# Side-chain requirements of a minibinder for a Rieske domain-containing protein

The target is a Rieske domain-containing protein from Catalimonadaceae.

Target sequence: MKHIRLIMFASFSLKSKGLLSTLFLVSASFLLESCESDALYDPIPYVLVDETINLNNQEYLPLQRDGGYVEIIGGWKGILIYRENANTYRAFEKASPHRTDEVCAEIFVDPSGFFIKEGCDNSVYDFQGNPAGGVSQIPLRQYATQLDGRFLHIFNLN

Starting minibinder sequence: QNENDIRQLRFLSRIFKRLMRRPEDADPEQLKDLLEYVEEMYENFSKNPDGKGGRRAIELLEEMMEFLYEMIKEKQ

All structures and outcomes described here are computed predictions, and none has been tested in the laboratory.

## Helix 1 and helix 2

The first variant carries M20K, an edit in the binder's helix 1, where Met20 has no lasting contact with the target. Predicted binding is stronger than for the starting design, and the variant becomes the incumbent. Lys20 makes no lasting contact either, although the binder's Leu34 now also rests against the target's Ser112. Lysine may suit a position away from the interface better than a hydrophobic methionine does, but the contacts offer no direct explanation for the gain.

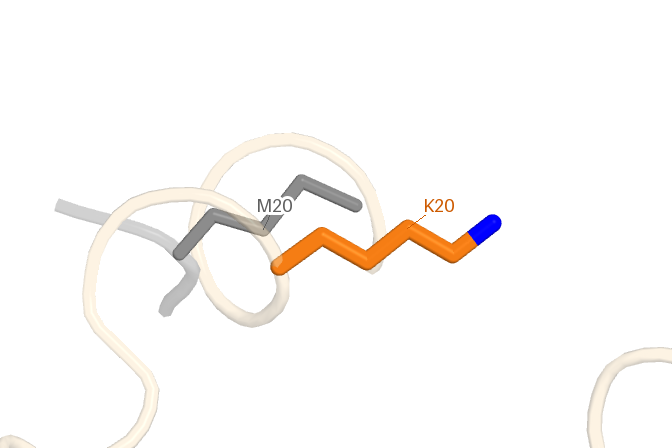
Close-up of M20K, with the old side chain in gray and the new one in orange; target residues, blue in these close-ups, are too distant to be drawn here. Here and below, any dashes link polar atoms that lie close in one sampled model; the text goes by what most predictions agree on, which may be fewer bonds.

In helix 2, D33A replaces an aspartate that lies against the target's loop residues Pro111 and Ser112. The variant is a better predicted binder, and the edit is carried forward. Ala33 touches the same residues, while the binder shifts on the target and brings its Ala26 against the target's Phe114. A small side chain probably lets the helix settle closer to the loop, and it avoids partly burying a carboxylate that has no charged partner. Alanine also favors helical structure more than aspartate does.

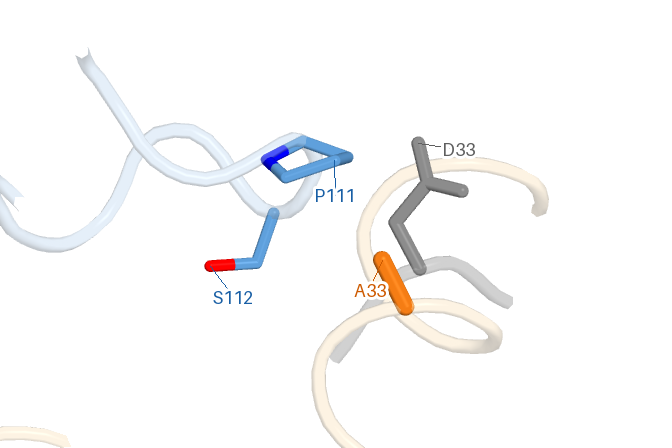
Close-up of D33A with the target's Pro111 and Ser112.

## Helix 1 and the N-terminal loop

Phe11 of the binder's helix 1 covers a patch formed by the target's Phe115, Val124, Asp126 and Ala132. With F11P, predicted binding is far weaker, and the incumbent stands. The variant cannot be placed on the target with confidence, so no new contacts can be assigned. Proline lacks the amide hydrogen needed for helical hydrogen bonding, and it probably distorts the helix while leaving much of this largely nonpolar patch uncovered.

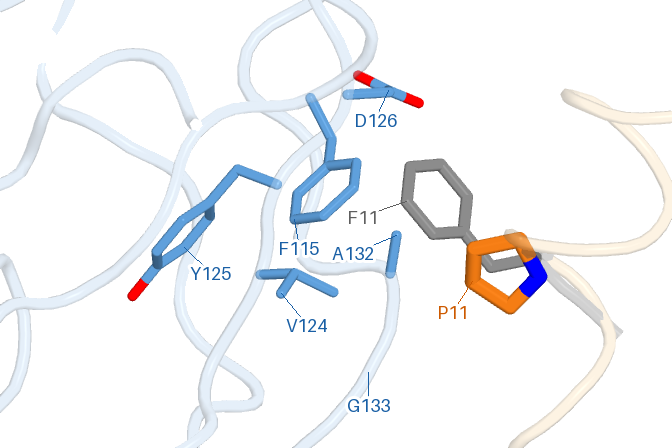
Close-up of F11P, laid onto the earlier design's pose, with the target's Phe115, Val124, Tyr125, Asp126, Ala132 and Gly133.

One helical turn earlier, R7I replaces an arginine that leans on the target's Gly133 and forms a hydrogen bond to the backbone of Gly134. Predicted binding is essentially unchanged, and Arg7 stays. Ile7 gives up those contacts and meets the target's Ala132 instead. The new nonpolar packing may roughly offset the lost polar interaction, which suggests that the hydrogen bond is not indispensable in this pose.

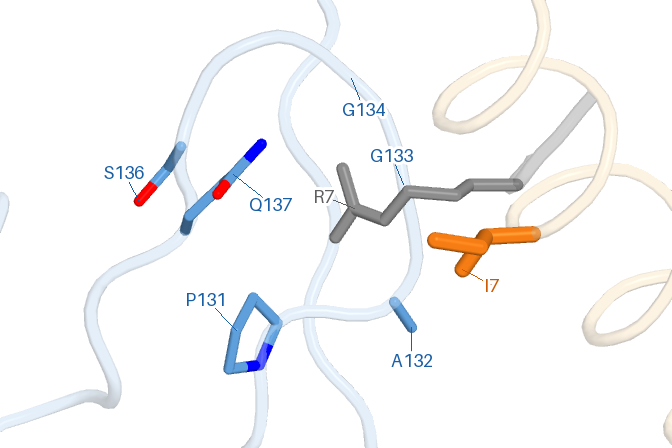
Close-up of R7I with the target's Pro131, Ala132, Gly133, Gly134, Ser136 and Gln137.

The neighboring edit, Q8H, removes a glutamine that forms hydrogen bonds with the target's Asn122, including its backbone, and touches Gly133. Little change in affinity is expected, so the incumbent keeps Gln8. His8 loses the bonds to Asn122 but lies against the target's Val124 and Gly133. The imidazole ring, polar yet able to pack with its flat face, appears to be an even exchange for the amide.

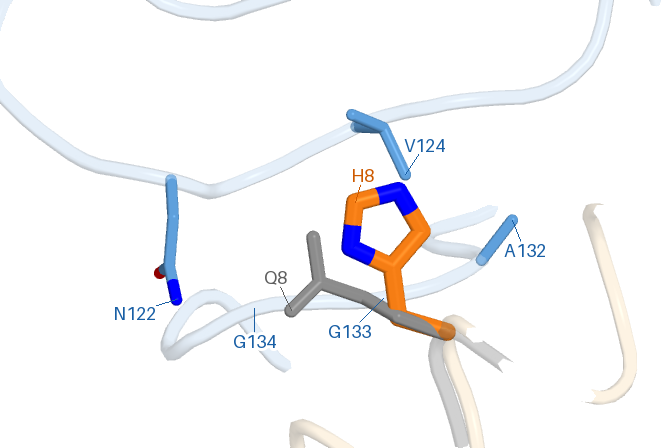
Close-up of Q8H with the target's Asn122, Val124, Ala132, Gly133 and Gly134.

N4Q lengthens a side chain in the binder's N-terminal loop, where Asn4 sits against the target's Gly134. The variant is about as good a predicted binder as the incumbent and is not adopted. Gln4 still meets Gly134 and also reaches the target's Val135. Added contact at the rim of the interface may be worth little when it comes from a flexible segment that remains exposed to water.

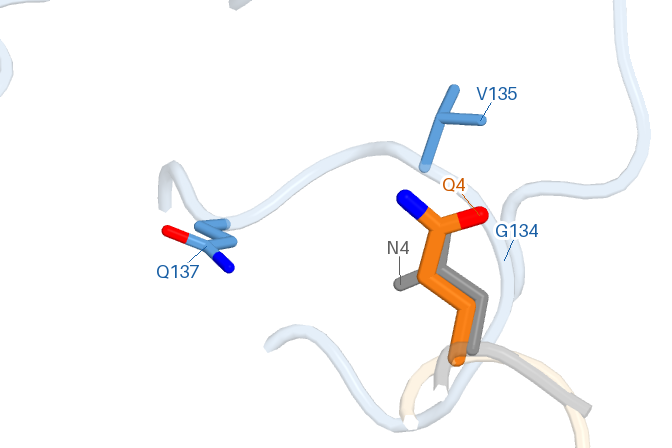
Close-up of N4Q with the target's Gly134, Val135 and Gln137.

## The surface around the target's Phe114 and Phe115

Ala26, in the loop joining the binder's helices, rests against the target's Phe114. Replacing it through A26M is expected to reduce affinity, and the alanine is retained. Met26 holds no consistent contact with the target. Methionine often packs well against aromatic rings, but the space here probably fits only a short side chain, so that a longer one turns away and forfeits the contact.

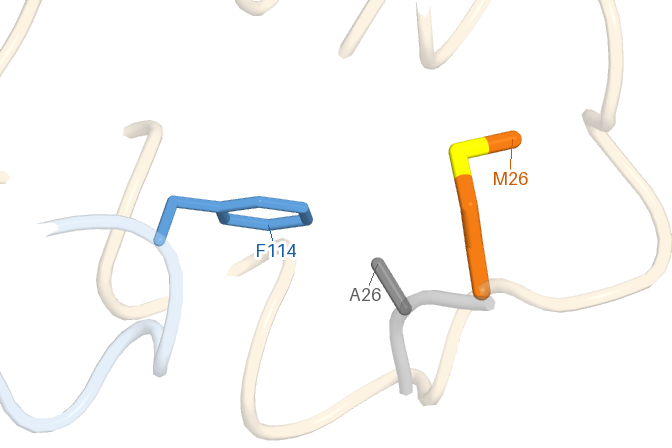
Close-up of A26M with the target's Phe114.

F11L returns to the binder's Phe11, which still spans the target's Phe115, Val124, Asp126 and Ala132. Predicted binding is much stronger, and this variant becomes the incumbent. Leu11 touches only Phe115 and Ala132, but the binder moves into a new position. Its Arg14 forms a salt bridge with the target's Asp126, its Arg18 comes to lie on Phe114, and its Asp5 forms a hydrogen bond to the backbone of Gly134, which Asn4 no longer touches.

The likely reason is that leucine preserves both the helix and the hydrophobic contact while taking up less room. The phenyl ring may have propped the helix away from the target and obstructed access to Asp126. A residue can thus touch less of the target and still allow its neighbors to fit better.

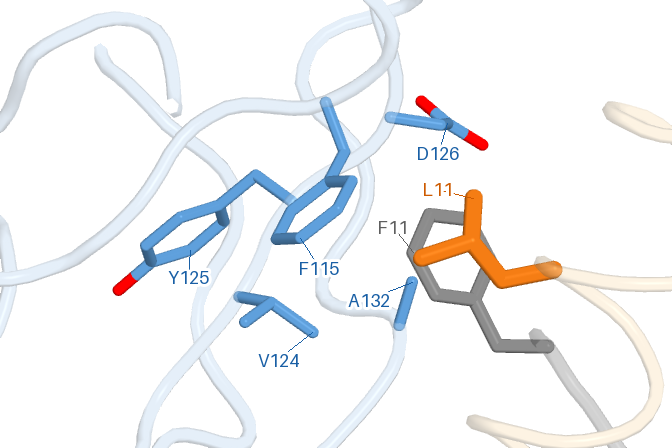
Close-up of F11L with the target's Phe115, Val124, Tyr125, Asp126 and Ala132.

D25R reverses a charge in the loop between the binder's helices, at an aspartate with no persistent target contact. The result is a far poorer predicted binder, and the edit is discarded. Arg25 only grazes the target's Asp66, while the binder's Arg18 and Ala26 both lose their hold on Phe114. Aspartate often stabilizes turns, so Asp25 may shape the loop that presents Ala26. A new positive charge might also disturb the nearby arginines of helix 1.

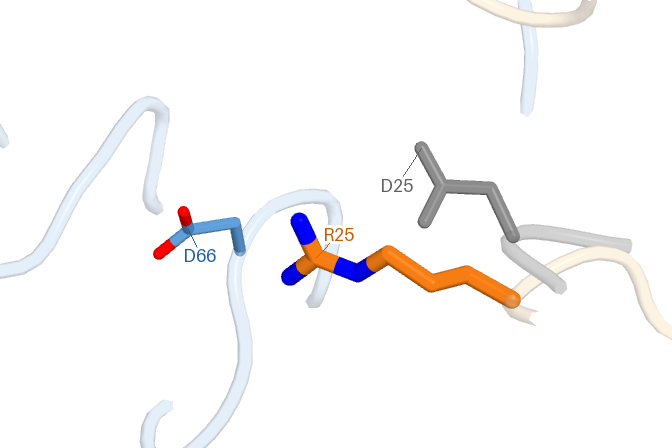
Close-up of D25R with the target's Asp66.

The binder's Arg18, which lies against the target's Phe114 from helix 1, is the site of R18M. Predicted binding is weaker, so the arginine remains. Met18 also touches Phe114, and the contacts alone therefore do not explain the loss. Arginine can offer an aromatic ring a cation–π interaction as well as packing, and its charge may suit the target's nearby Asp66. Methionine supplies only the packing.

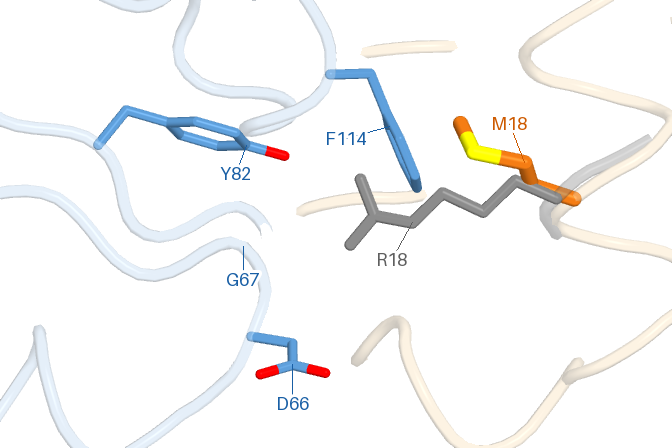
Close-up of R18M with the target's Asp66, Gly67, Tyr82 and Phe114.

A33Q places a longer, neutral side chain where the binder's Ala33 meets the target's Pro111 and Ser112. This edit is expected to reduce affinity and is not kept. Gln33 touches the same residues without gaining a hydrogen bond. Since alanine is preferred to both aspartate and glutamine, charge is unlikely to be the whole explanation. The close approach of the target loop more plausibly calls for a small, nonpolar side chain.

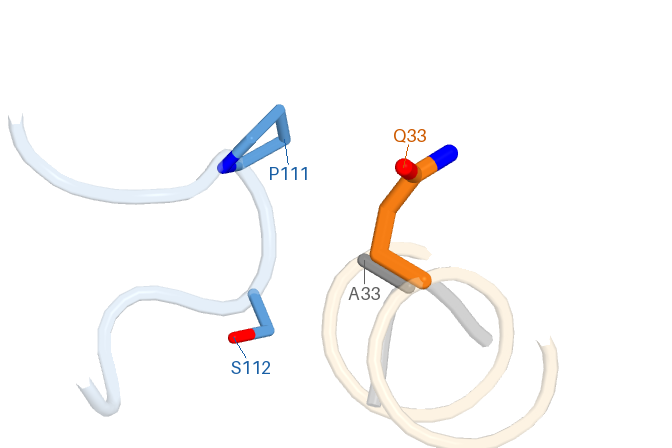
Close-up of A33Q with the target's Pro111 and Ser112.

## The binding face of the helices

In the incumbent's present pose, Gln8 touches the target's Gly133, and its backbone forms a hydrogen bond with that of Ala132. The edit Q8M gives much weaker predicted binding, leaving the incumbent in place. Met8 keeps the backbone bond and packs against the target's Phe115, Val124 and Ala132, but the contacts around it reorganize. The binder's Asp5 and Arg7 lose their hydrogen bonds to Gly134, and Arg7 leaves Gly133. The binder's Asn4 takes over these contacts and also bonds to the target's Gln137.

Methionine may be drawn toward the hydrophobic patch beside Leu11, unsettling the start of the helix. Histidine, which is polar, was tolerated here, although that comparison was made before F11L shifted the pose.

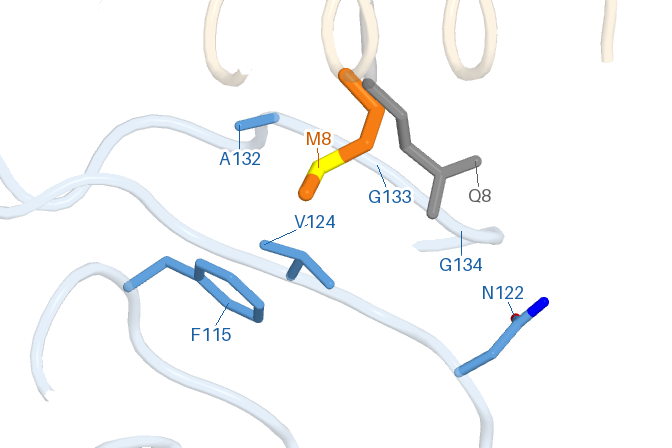
Close-up of Q8M with the target's Phe115, Asn122, Val124, Ala132, Gly133 and Gly134.

On helix 2, Y37L substitutes an aliphatic side chain for a tyrosine that packs against the target's Phe115. A large reduction in affinity is expected, and Tyr37 is retained. Leu37 still reaches Phe115, but the binder's Arg7 loses contact with Gly133, and Asn4 replaces Asp5 as a hydrogen-bonding partner of the Gly134 backbone. The longer, flat aromatic side chain probably supports Phe115 more fully and helps to fix the binder's orientation, which would account for changes as far away as the N-terminal loop.

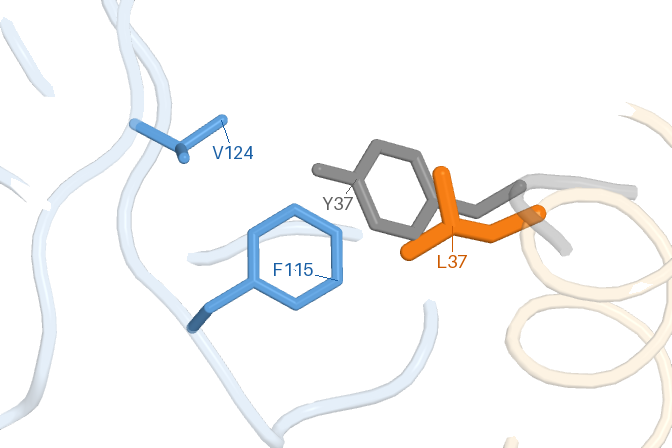
Close-up of Y37L with the target's Phe115 and Val124.

R14K keeps the positive charge at a helix 1 position where arginine forms a salt bridge with the target's Asp126. Predicted binding stays about the same, and the incumbent is unchanged. Lys14 has no stable contact with the target, so the salt bridge disappears at little apparent cost. An exposed ion pair may contribute little in competition with water, or lysine may retain some attraction at a distance. In either case, this bridge is unlikely to be the main source of the gain from F11L.

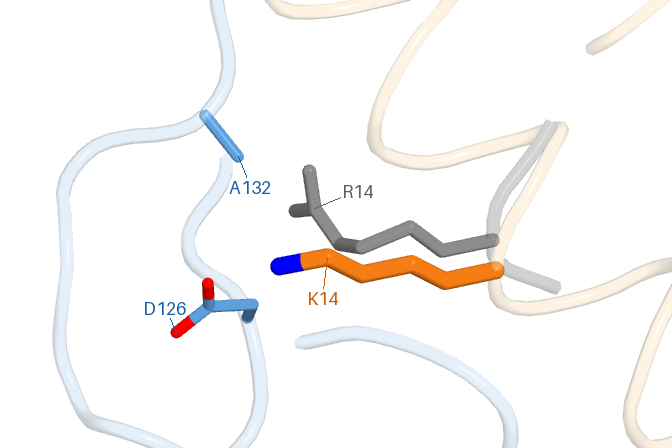
Close-up of R14K with the target's Asp126 and Ala132.

L11Q puts a polar side chain of similar size in place of the binder's Leu11, which nestles against the target's Phe115 and Ala132. The variant is a much poorer predicted binder and is set aside. No reliable bound arrangement emerges for it. Glutamine is compatible with a helix, so the likelier difficulty is the cost of burying an amide against a nonpolar surface. Together with the phenylalanine and proline results, this points to a need for a moderately sized, hydrophobic, helix-forming residue.

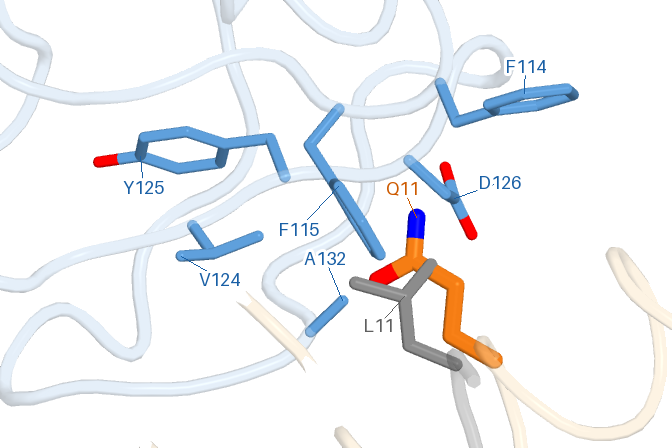
Close-up of L11Q with the target's Phe114, Phe115, Val124, Tyr125, Asp126 and Ala132.

One turn further along helix 1, I15L exchanges an isoleucine that packs on the target's Phe114 for its isomer. Predicted binding is far weaker, and Ile15 stays. Leu15 still touches Phe114, but the binder shifts and its Asp5 loses the hydrogen bond to the target's Gly134. Because the side chains have nearly the same volume and hydrophobicity, shape is the probable cause. Isoleucine branches next to the backbone, whereas leucine branches one carbon further out and may push the helix out of position.

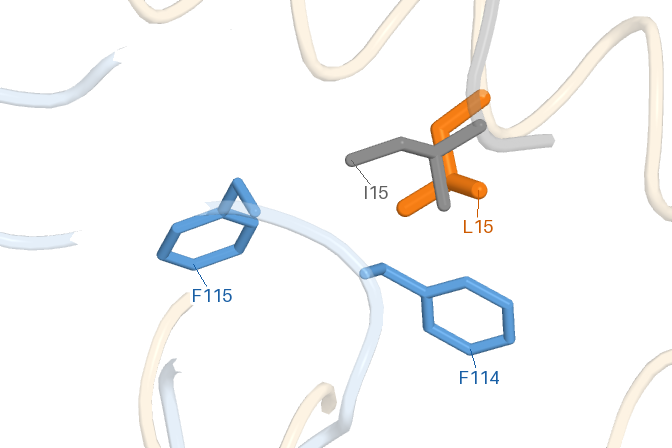
Close-up of I15L with the target's Phe114 and Phe115.

## The resulting interface

The best design overall combines M20K, D33A and F11L. It is a far better predicted binder than the starting design, and its interface is modelled with confidence.

Final minibinder sequence: QNENDIRQLRLLSRIFKRLKRRPEDADPEQLKALLEYVEEMYENFSKNPDGKGGRRAIELLEEMMEFLYEMIKEKQ

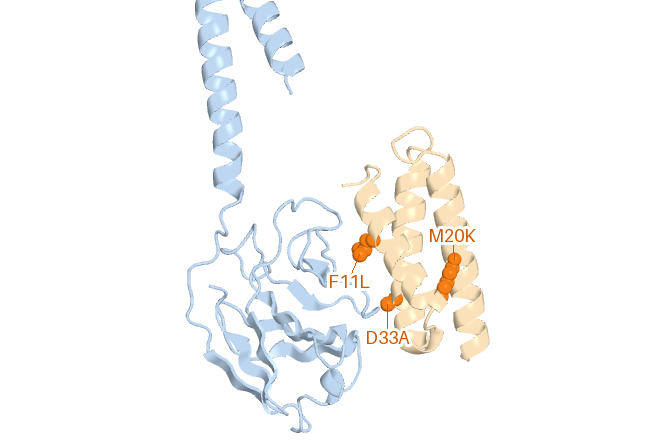
The whole final complex, with the target in pale blue, the binder in pale orange and the side chains that differ from the start as orange spheres.

The predictions favor a binder that fits closely around the target's Phe114 and Phe115. For Phe115 and neighboring Ala132, they favor leucine at binder position 11, with an aromatic tyrosine at 37 also meeting Phe115. For Phe114, they favor β-branched isoleucine at 15, arginine at 18 and a small alanine at 26. The binder's Leu34 joins this cluster and its Gln30 bonds to the backbone of the target's Ser112, although neither was varied. Opposite the target's Pro111 and Ser112, alanine is preferred at position 33.

At the rim, the binder's Asp5, Arg7 and Gln8 form hydrogen bonds with the backbone of the target loop from Ala132 to Ser136. Positions 4 and 7 tolerated the edits tried in the earlier pose, position 8 appears to suit a polar residue, and position 14 accepts either arginine or lysine. Away from direct contact, the predictions favor lysine at 20 and aspartate at 25. They argue against proline, glutamine or a bulky ring at 11, larger side chains at 26 and 33, methionine at 8 or 18, arginine at 25, and leucine at 15 or 37. On this surface, matching the shape of each site appears to matter more than adding hydrophobic contact.